A minibinder for a fungal cyclin-dependent kinases regulatory subunit

The binder covered a patch of strands and flanking loops on a fungal cyclin-dependent kinases regulatory subunit. This surface mixed tyrosines, histidines and aliphatic side chains with several acidic residues. The binder, 76 residues long, met it with strands and loops of its own.

The target sequence: MHAFILLLEIFGGKVDPGTMSHVPITQRKQLQNDILEYRDSIVYSDKYTDDYFEYRHVILPKPLAKYVLTDRLMTDEEWRGIGIQQSLGWEHYMIHAPEPHVIMFRREKNYTEKYLMMRKGKQTINVQ

The starting design: MTDEERAEEVVEEYFARRFPDKAGKYRVLVSAVQPATAVSYLAKFIPNGVDEKDPDLAIYFVVQLHKGEWRVYEAR

This is the structural model for those sequences.
């Protein structure tokens, strides 16, 4: 599906593809192909909250799960680089060792409202 | 009853109502999710007879105790 990329090119939007720097050079071509084939198989949970944060988990299909870091948290660029597409402000905040392919995210409550308000005087770019 | 045992009970009842055609054909594994400030568990439903480490056949939920109420969140 090229519609998302084409719309961004037409309207001058940005897509943050992340980085593959955490992936061995010999595997990066395969990762690019796996993202193209399996990114629509990534499952994004509904959000859940506590007093301070909203949370979401993302379930990677097996072909993408092999690129997950198990010894440290991923940066924003790193988890975007394995195909996860979601809006700004989400941080990988814990590794759930029993299920390392289930990536646990959190974000400050009302981040989306704060982000949109800060950008109100500039052209708004909506990123999921 | 512990929070973990209660979470397991809650999600099993939810799963049976949500997927009546799968009731009795799956087993559940529950594990605590930390460091969330609310009591939370990841529930993993695995078809009977399938290796618990095979992620492709599992169905996942988060079960959270939020302000005295148990809530179930799907990842679908």

All structures and outcomes here were computed rather than measured, with each effect judged by comparing predicted interfaces. Each round began from the best design so far.

In the first round, H66Y on the binder's third strand had a neutral predicted influence on binding. The binder's His66 had only grazed the target's Thr49, whereas the longer tyrosine lay against the target's Asp50 and hydrogen-bonded to Asp51. Meanwhile, the binder's Ala75 lost contact with the target's His57. The new contacts brought no net gain, and the swap was set aside.

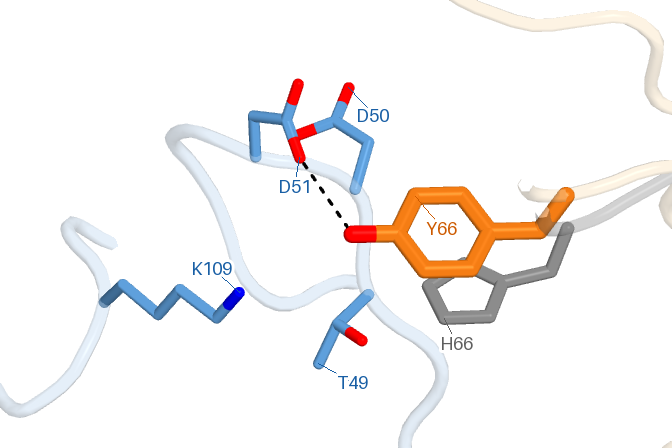
H66Y beside the target's Thr49, Asp50 and Asp51, with the old side chain gray, the new one orange and target residues blue. In every panel, a dashed line is a polar contact in that particular model; a bond that most other predictions lack is treated as absent in the text.

Put simply, V62L together with H66Y was predicted to make the binder stick more tightly. The binder's Tyr66 repeated its contacts from the previous round, while Leu62, on the same strand, packed against the target's Tyr48 and His57 just as valine had. Since H66Y alone had been neutral, the gain pointed to leucine, whose extra carbon may have filled the space by those rings better. Both swaps were carried forward.

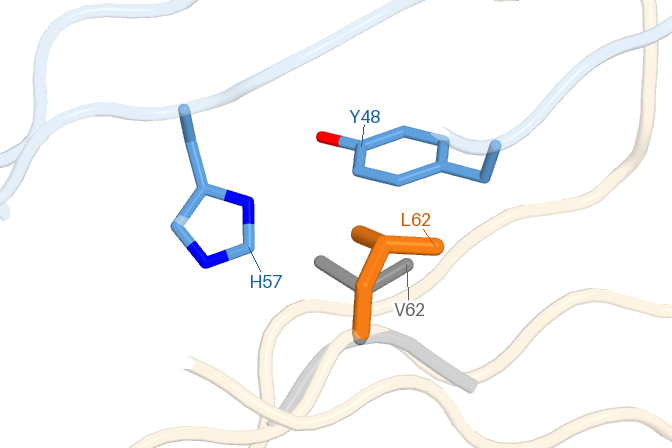
V62L with the target's Tyr48 and His57.

The next round evaluated Q34P, which was predicted to bind more weakly than the best design so far. In a binder loop, Gln34 had hardly reached the target's Met94, and proline now rested on both Tyr93 and Met94. However, the binder's Ser31 lost the target's Pro98, and its Leu42 lost the target's Glu99. Proline restricts the backbone, so it may have bought local contact at the expense of the wider fit. Glutamine stayed.

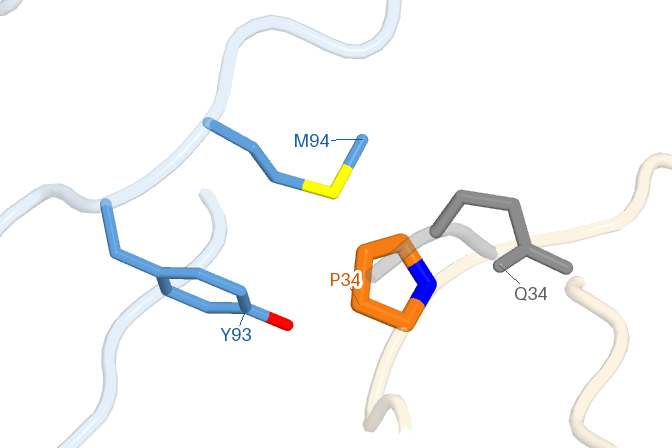
Q34P near the target's Tyr93 and Met94, with the old binder laid onto the new pose.

For the variant carrying S31D and Y73R, predicted binding was far weaker. On the binder's first strand, Ser31 had hydrogen-bonded to the target's His96 and touched Pro98; on its fourth, Tyr73 had packed against the target's Tyr48. The variant could not be placed on the target reliably, so there were no new contacts to read. Either added charge might have disturbed a close fit, and both swaps were dropped.

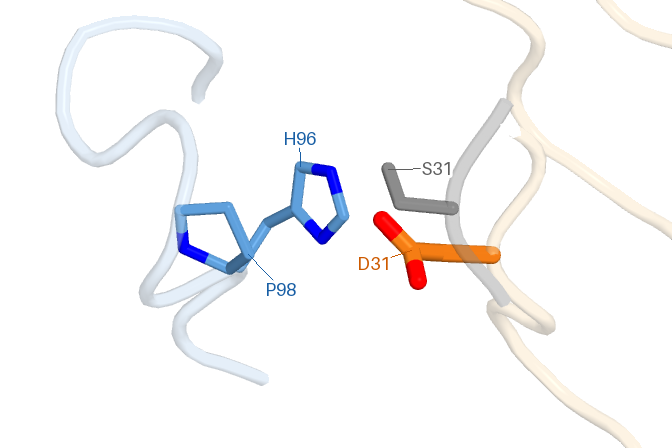
S31D with the target's His96 and Pro98.

With L62F, affinity probably sank below that of the best design so far. The binder's Leu62 had touched both Tyr48 and His57 of the target, but phenylalanine kept only Tyr48. A backbone hydrogen bond between the binder's Glu74 and the target's Asp46 also disappeared. Taken with the valine result, this suggested a space that suited leucine better than either a shorter branch or a rigid ring. Leucine was retained.

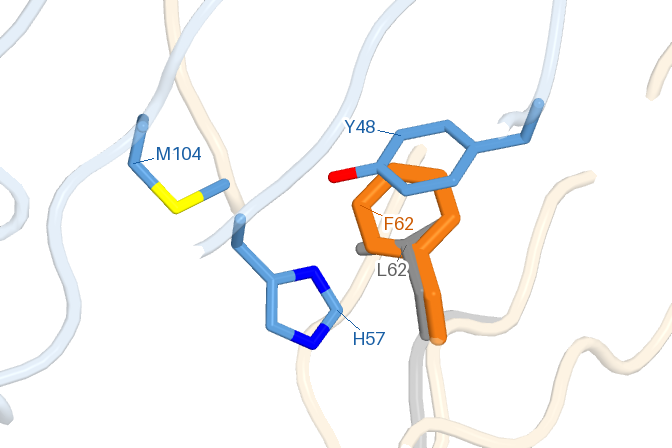
L62F among the target's Tyr48, His57 and Met104.

The loop swaps P55K and K67H together had no appreciable effect on predicted binding. The binder's Pro55 had packed against the target's Lys62 and His101, and lysine held on to His101 alone. At binder position 67, a salt bridge to the target's Asp51 became a hydrogen bond from histidine. These contacts seemed to tolerate some trimming, but neither swap was kept.

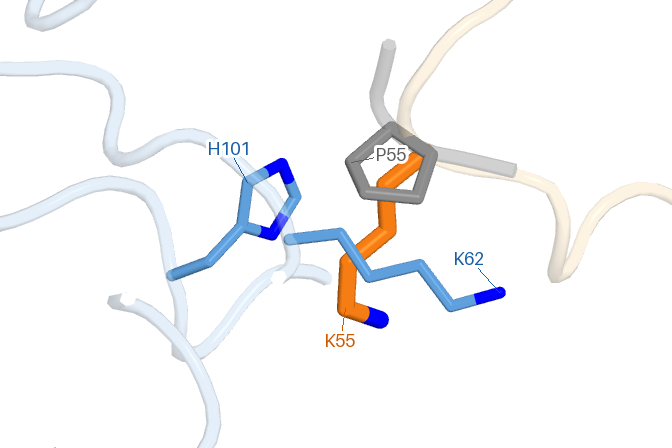
P55K with the target's Lys62 and His101.

K67Q was expected to leave the binder sticking just as before. The binder's Lys67 gave up its salt bridge to the target's Asp51, and glutamine found no lasting partner. The bridge therefore seemed to contribute little, as often happens when water competes for both charges. With nothing gained, lysine remained.

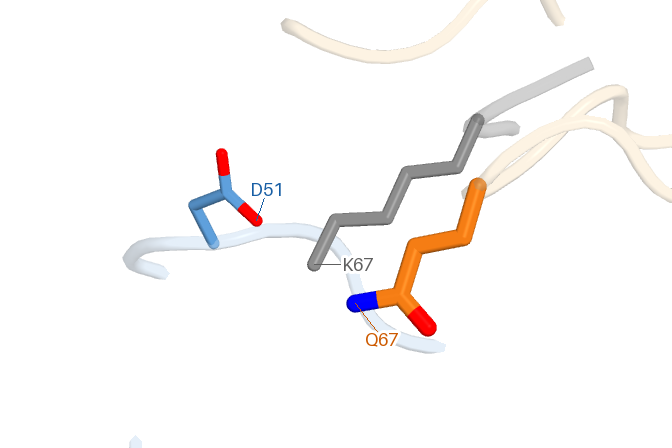
K67Q with the target's Asp51.

L42A and Y60I were evaluated together, and the binder was predicted to bind far more weakly. Its Leu42, on the second strand, had packed against the target's His96, Glu99 and Val102. Its Tyr60, on the third, had lain against the target's Ile59, Glu99 and Val102 while hydrogen-bonding to Glu99 and His101. No dependable binding arrangement emerged for the variant. Shrinking both side chains plausibly hollowed out the interface, although this round could not divide the blame. Both were discarded.

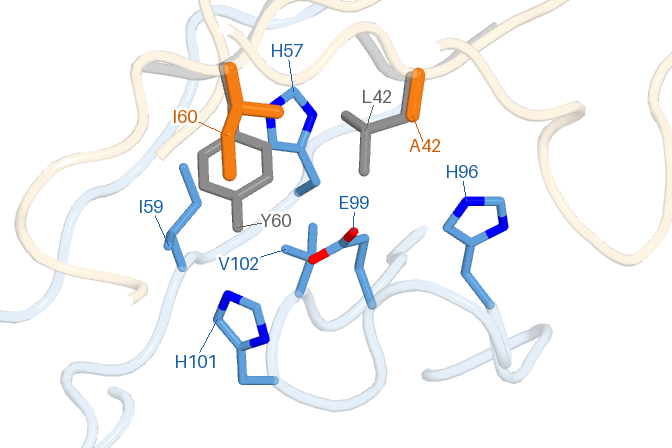
Y60I and L42A near the target's His57, Ile59, Glu99, His101 and Val102, with the variant laid onto the earlier design's pose.

For the K44Y variant, computed binding was far weaker than that of the best design so far. The binder's Lys44, on the second strand, had lain along the target's Glu99 and formed a salt bridge with it. With tyrosine there, the position of the whole binder became uncertain. Lost charge, added bulk or both could have been responsible. Unlike the binder's Lys67, this lysine appeared important, and it stayed.

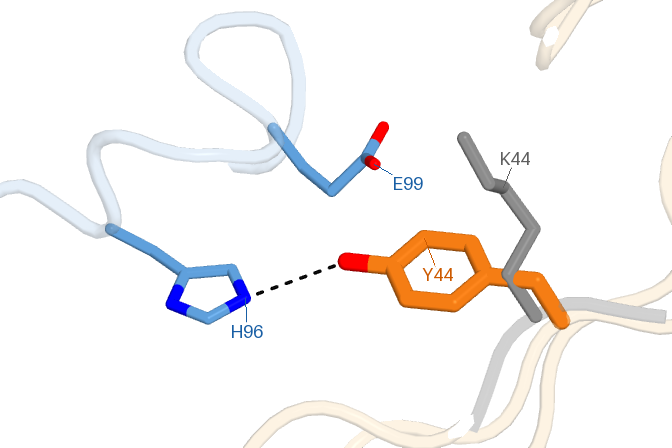
K44Y with the target's His96 and Glu99.

With P55W and Y73F, predicted affinity rose far above that of the best design so far. Where the binder's Pro55 had touched the target's Lys62 and His101, tryptophan kept both, reached Ala65 and hydrogen-bonded to the backbone of the target's Leu60. The binder's Phe73 packed on the target's Tyr48 as tyrosine had. A hydrogen bond to the target's Lys62 from the binder's Asp56 gave way to one from its Lys53 backbone.

Tryptophan offers a broad face and a hydrogen-bond donor together, which made it an appealing explanation. Still, neither swap was tested alone, so the credit belonged to the pair, and both were carried forward.

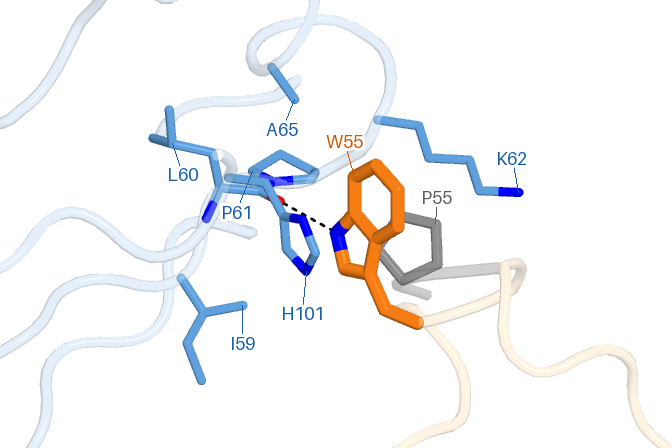
P55W with the target's Leu60, Lys62, Ala65 and His101.

D56E combined with Y60I strongly disfavored binding in the prediction. In a binder loop, Glu56 gained packing and a hydrogen bond with the target's Lys62, which aspartate had only brushed. The binder's Ile60, however, kept just the target's Ile59, losing Val102 and the tyrosine's hydrogen bonds to Glu99 and His101. Both variants containing Y60I had now fared very poorly, which implicated the missing ring and hydroxyl without isolating them. Neither swap was adopted.

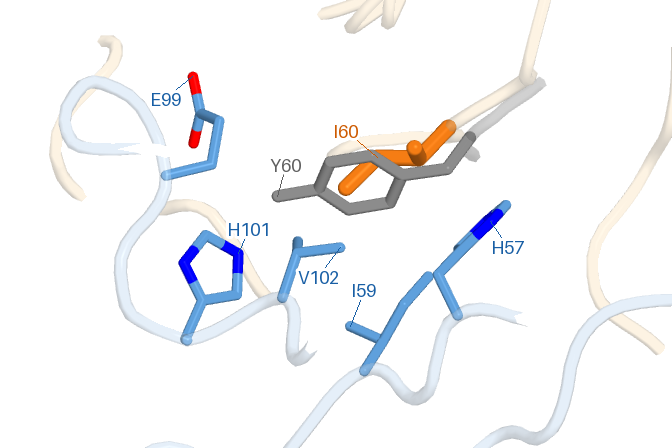
Y60I with the target's Ile59, Glu99, His101 and Val102.

P35A was predicted to make the binder stick more tightly. Alanine packed against the target's Tyr55 as proline had, and the changes lay elsewhere. The binder's Val33 gained the target's His96, and its Gln34 gained packing on Met94 and a backbone hydrogen bond to Tyr93, while a few contacts, including a hydrogen bond to the target's Asp50, were lost. Removing proline may have let this loop settle better, in keeping with the cost of adding one next door. The swap was carried forward.

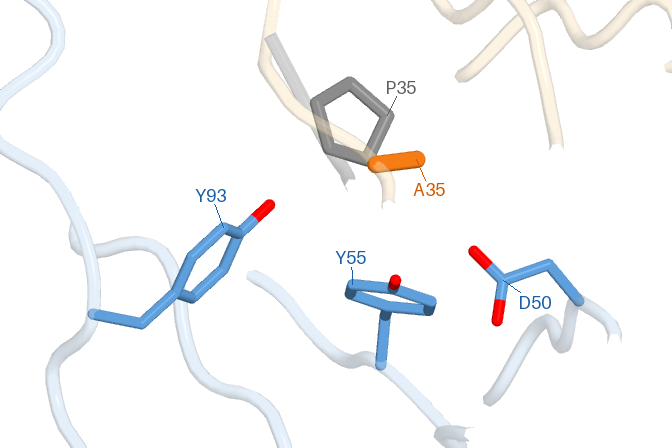
P35A with the target's Asp50, Tyr55 and Tyr93.

The following round evaluated A32E with A75L, and the binder was expected to bind about as strongly as before. At binder position 32, on the first strand, glutamate only skimmed the target's His96, as alanine had. Near the binder's C-terminus, Leu75 added the target's His57 to the existing contact with Ser45. The binder's Ala35 also took over from Gln34 in touching the target's Tyr93 and Met94. This reshuffling yielded no advantage, and both swaps were left behind.

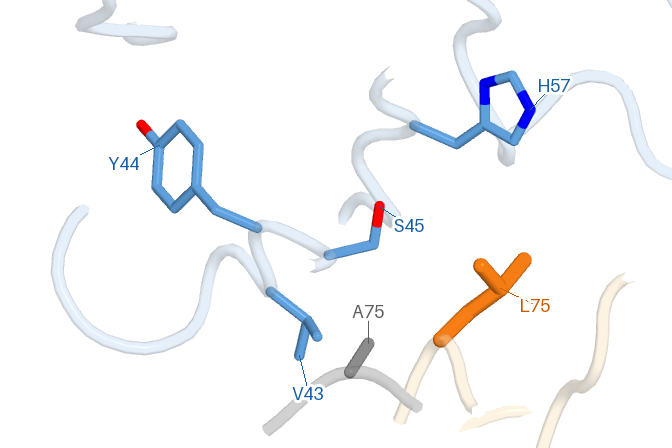
A75L with the target's Val43, Tyr44, Ser45 and His57.

For the D56S variant, predicted binding was on par with the best design so far. The binder's Asp56 had made only glancing contact with the target's Pro61 and Lys62, and serine made none that persisted. The backbone hydrogen bond from the binder's Lys53 to the target's Lys62 vanished too, so neither it nor the aspartate seemed essential. The design stayed unchanged.

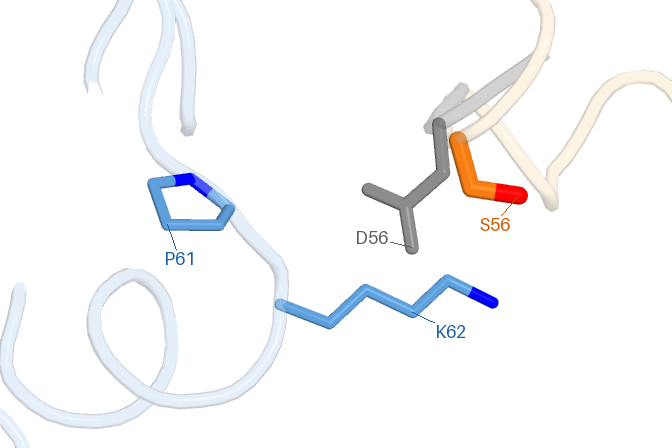
D56S with the target's Pro61 and Lys62.

With Q34W and K67N, affinity probably fell. The binder's Trp34 scarcely met the target's Tyr93 and Met94, where glutamine had made a backbone hydrogen bond and packed. The binder's Asn67 lost the salt bridge to the target's Asp51. Because K67Q had removed that bridge without cost, the bulky tryptophan was the likelier cause, though this remained an inference. Both swaps were dropped.

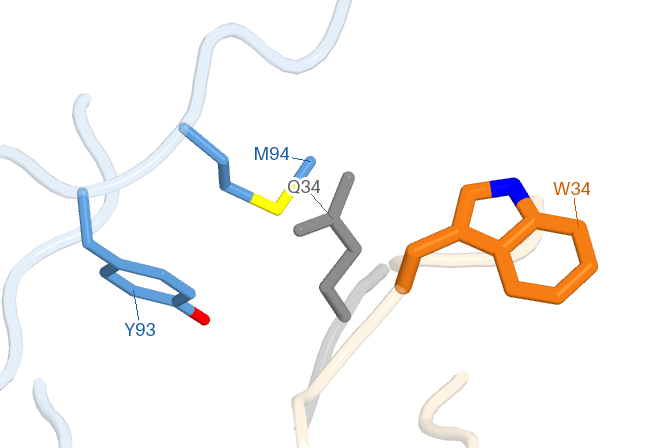
Q34W with the target's Tyr93 and Met94.

L42I together with A75F had a neutral influence on modelled binding. The binder's Ile42 kept the target's Val102 and exchanged His57 for His96. Its Phe75 spread over the target's Val43, Tyr44, Ser45, His57 and Ile59, where alanine had touched only Ser45. Losses elsewhere may have offset this, as the binder's Val33 left the target's Met94 and His96 and its Tyr60 left Val102. Neither swap was kept.

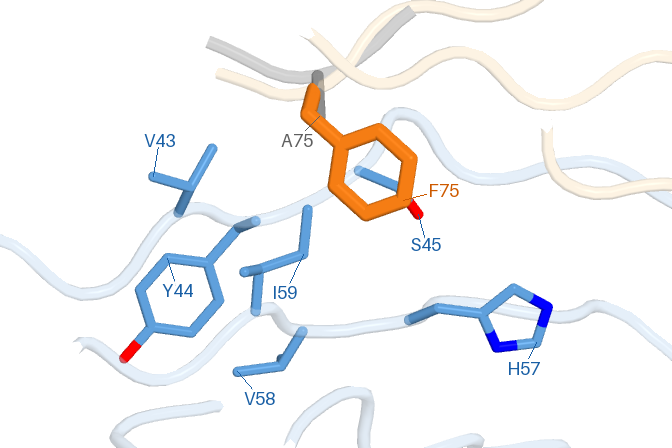
A75F with the target's Val43, Tyr44, Ser45, His57 and Ile59.

A38Y with K53E, both in loops, was predicted to make the binder stick less tightly. The binder's Ala38 had barely reached the target's Asp50, whereas tyrosine packed on Asp50 and Asp51 and hydrogen-bonded to the latter. The binder's Glu53 preserved the backbone bond to the target's Lys62. The binder's Gln34 lost its hold on the target's Tyr93 and Met94, but that had also happened in a neutral round, so the contacts did not explain the decline. Both swaps were set aside.

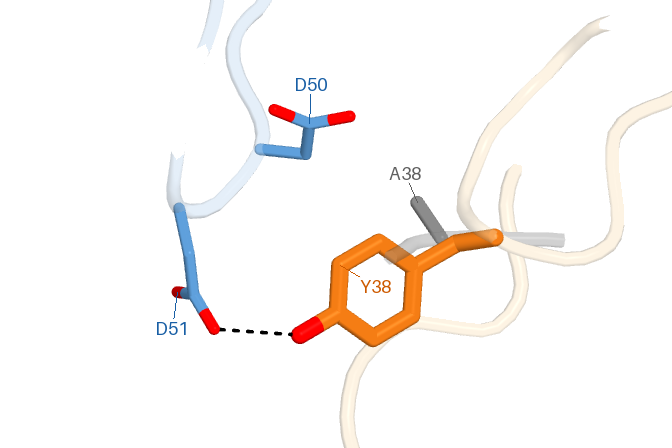
A38Y with the target's Asp50 and Asp51.

The best design overall carried P35A, P55W, V62L, H66Y and Y73F. It was predicted to bind far better than the starting design, with a confidently modelled interface.

Its sequence: MTDEERAEEVVEEYFARRFPDKAGKYRVLVSAVQAATAVSYLAKFIPNGVDEKDWDLAIYFLVQLYKGEWRVFEAR

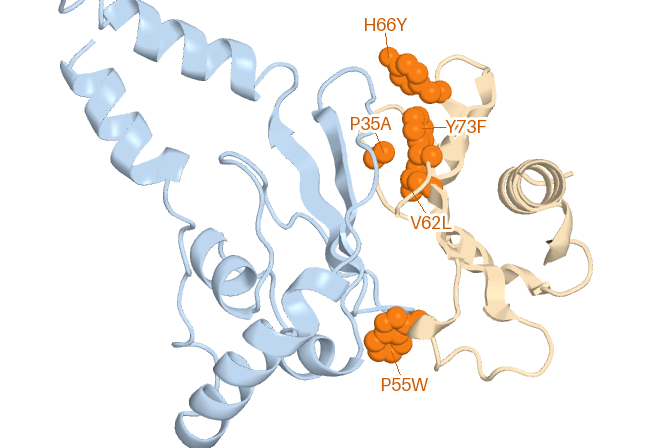
The final complex, with the target pale blue, the binder pale orange and side chains that differ from the start as orange spheres.

On this target, the predictions favored a binder that gripped the region around Glu99, His101 and Val102. That meant lysine at binder position 44 for the salt bridge, tyrosine at 60 for packing and hydrogen bonds, and a branched hydrophobic residue at 42. Against the target's Tyr48 and His57, they favored leucine at binder position 62. They also favored tryptophan at 55, reaching the target's Leu60, Lys62 and Ala65, paired with phenylalanine at 73 against the target's Tyr48. The binder loop beside the target's Tyr93 and Met94 did best with Gln34 and Ala35.

The predictions argued against proline at binder positions 34 and 35, aromatic rings at 44 and 62, and, less certainly, tryptophan at 34, isoleucine at 60 and the pairing of Asp31 with Arg73. Binder positions 32, 56, 66, 67 and 75 appeared tolerant, and extra contacts with the target's Asp50 and Asp51, or around its Ser45, brought no clear predicted gain.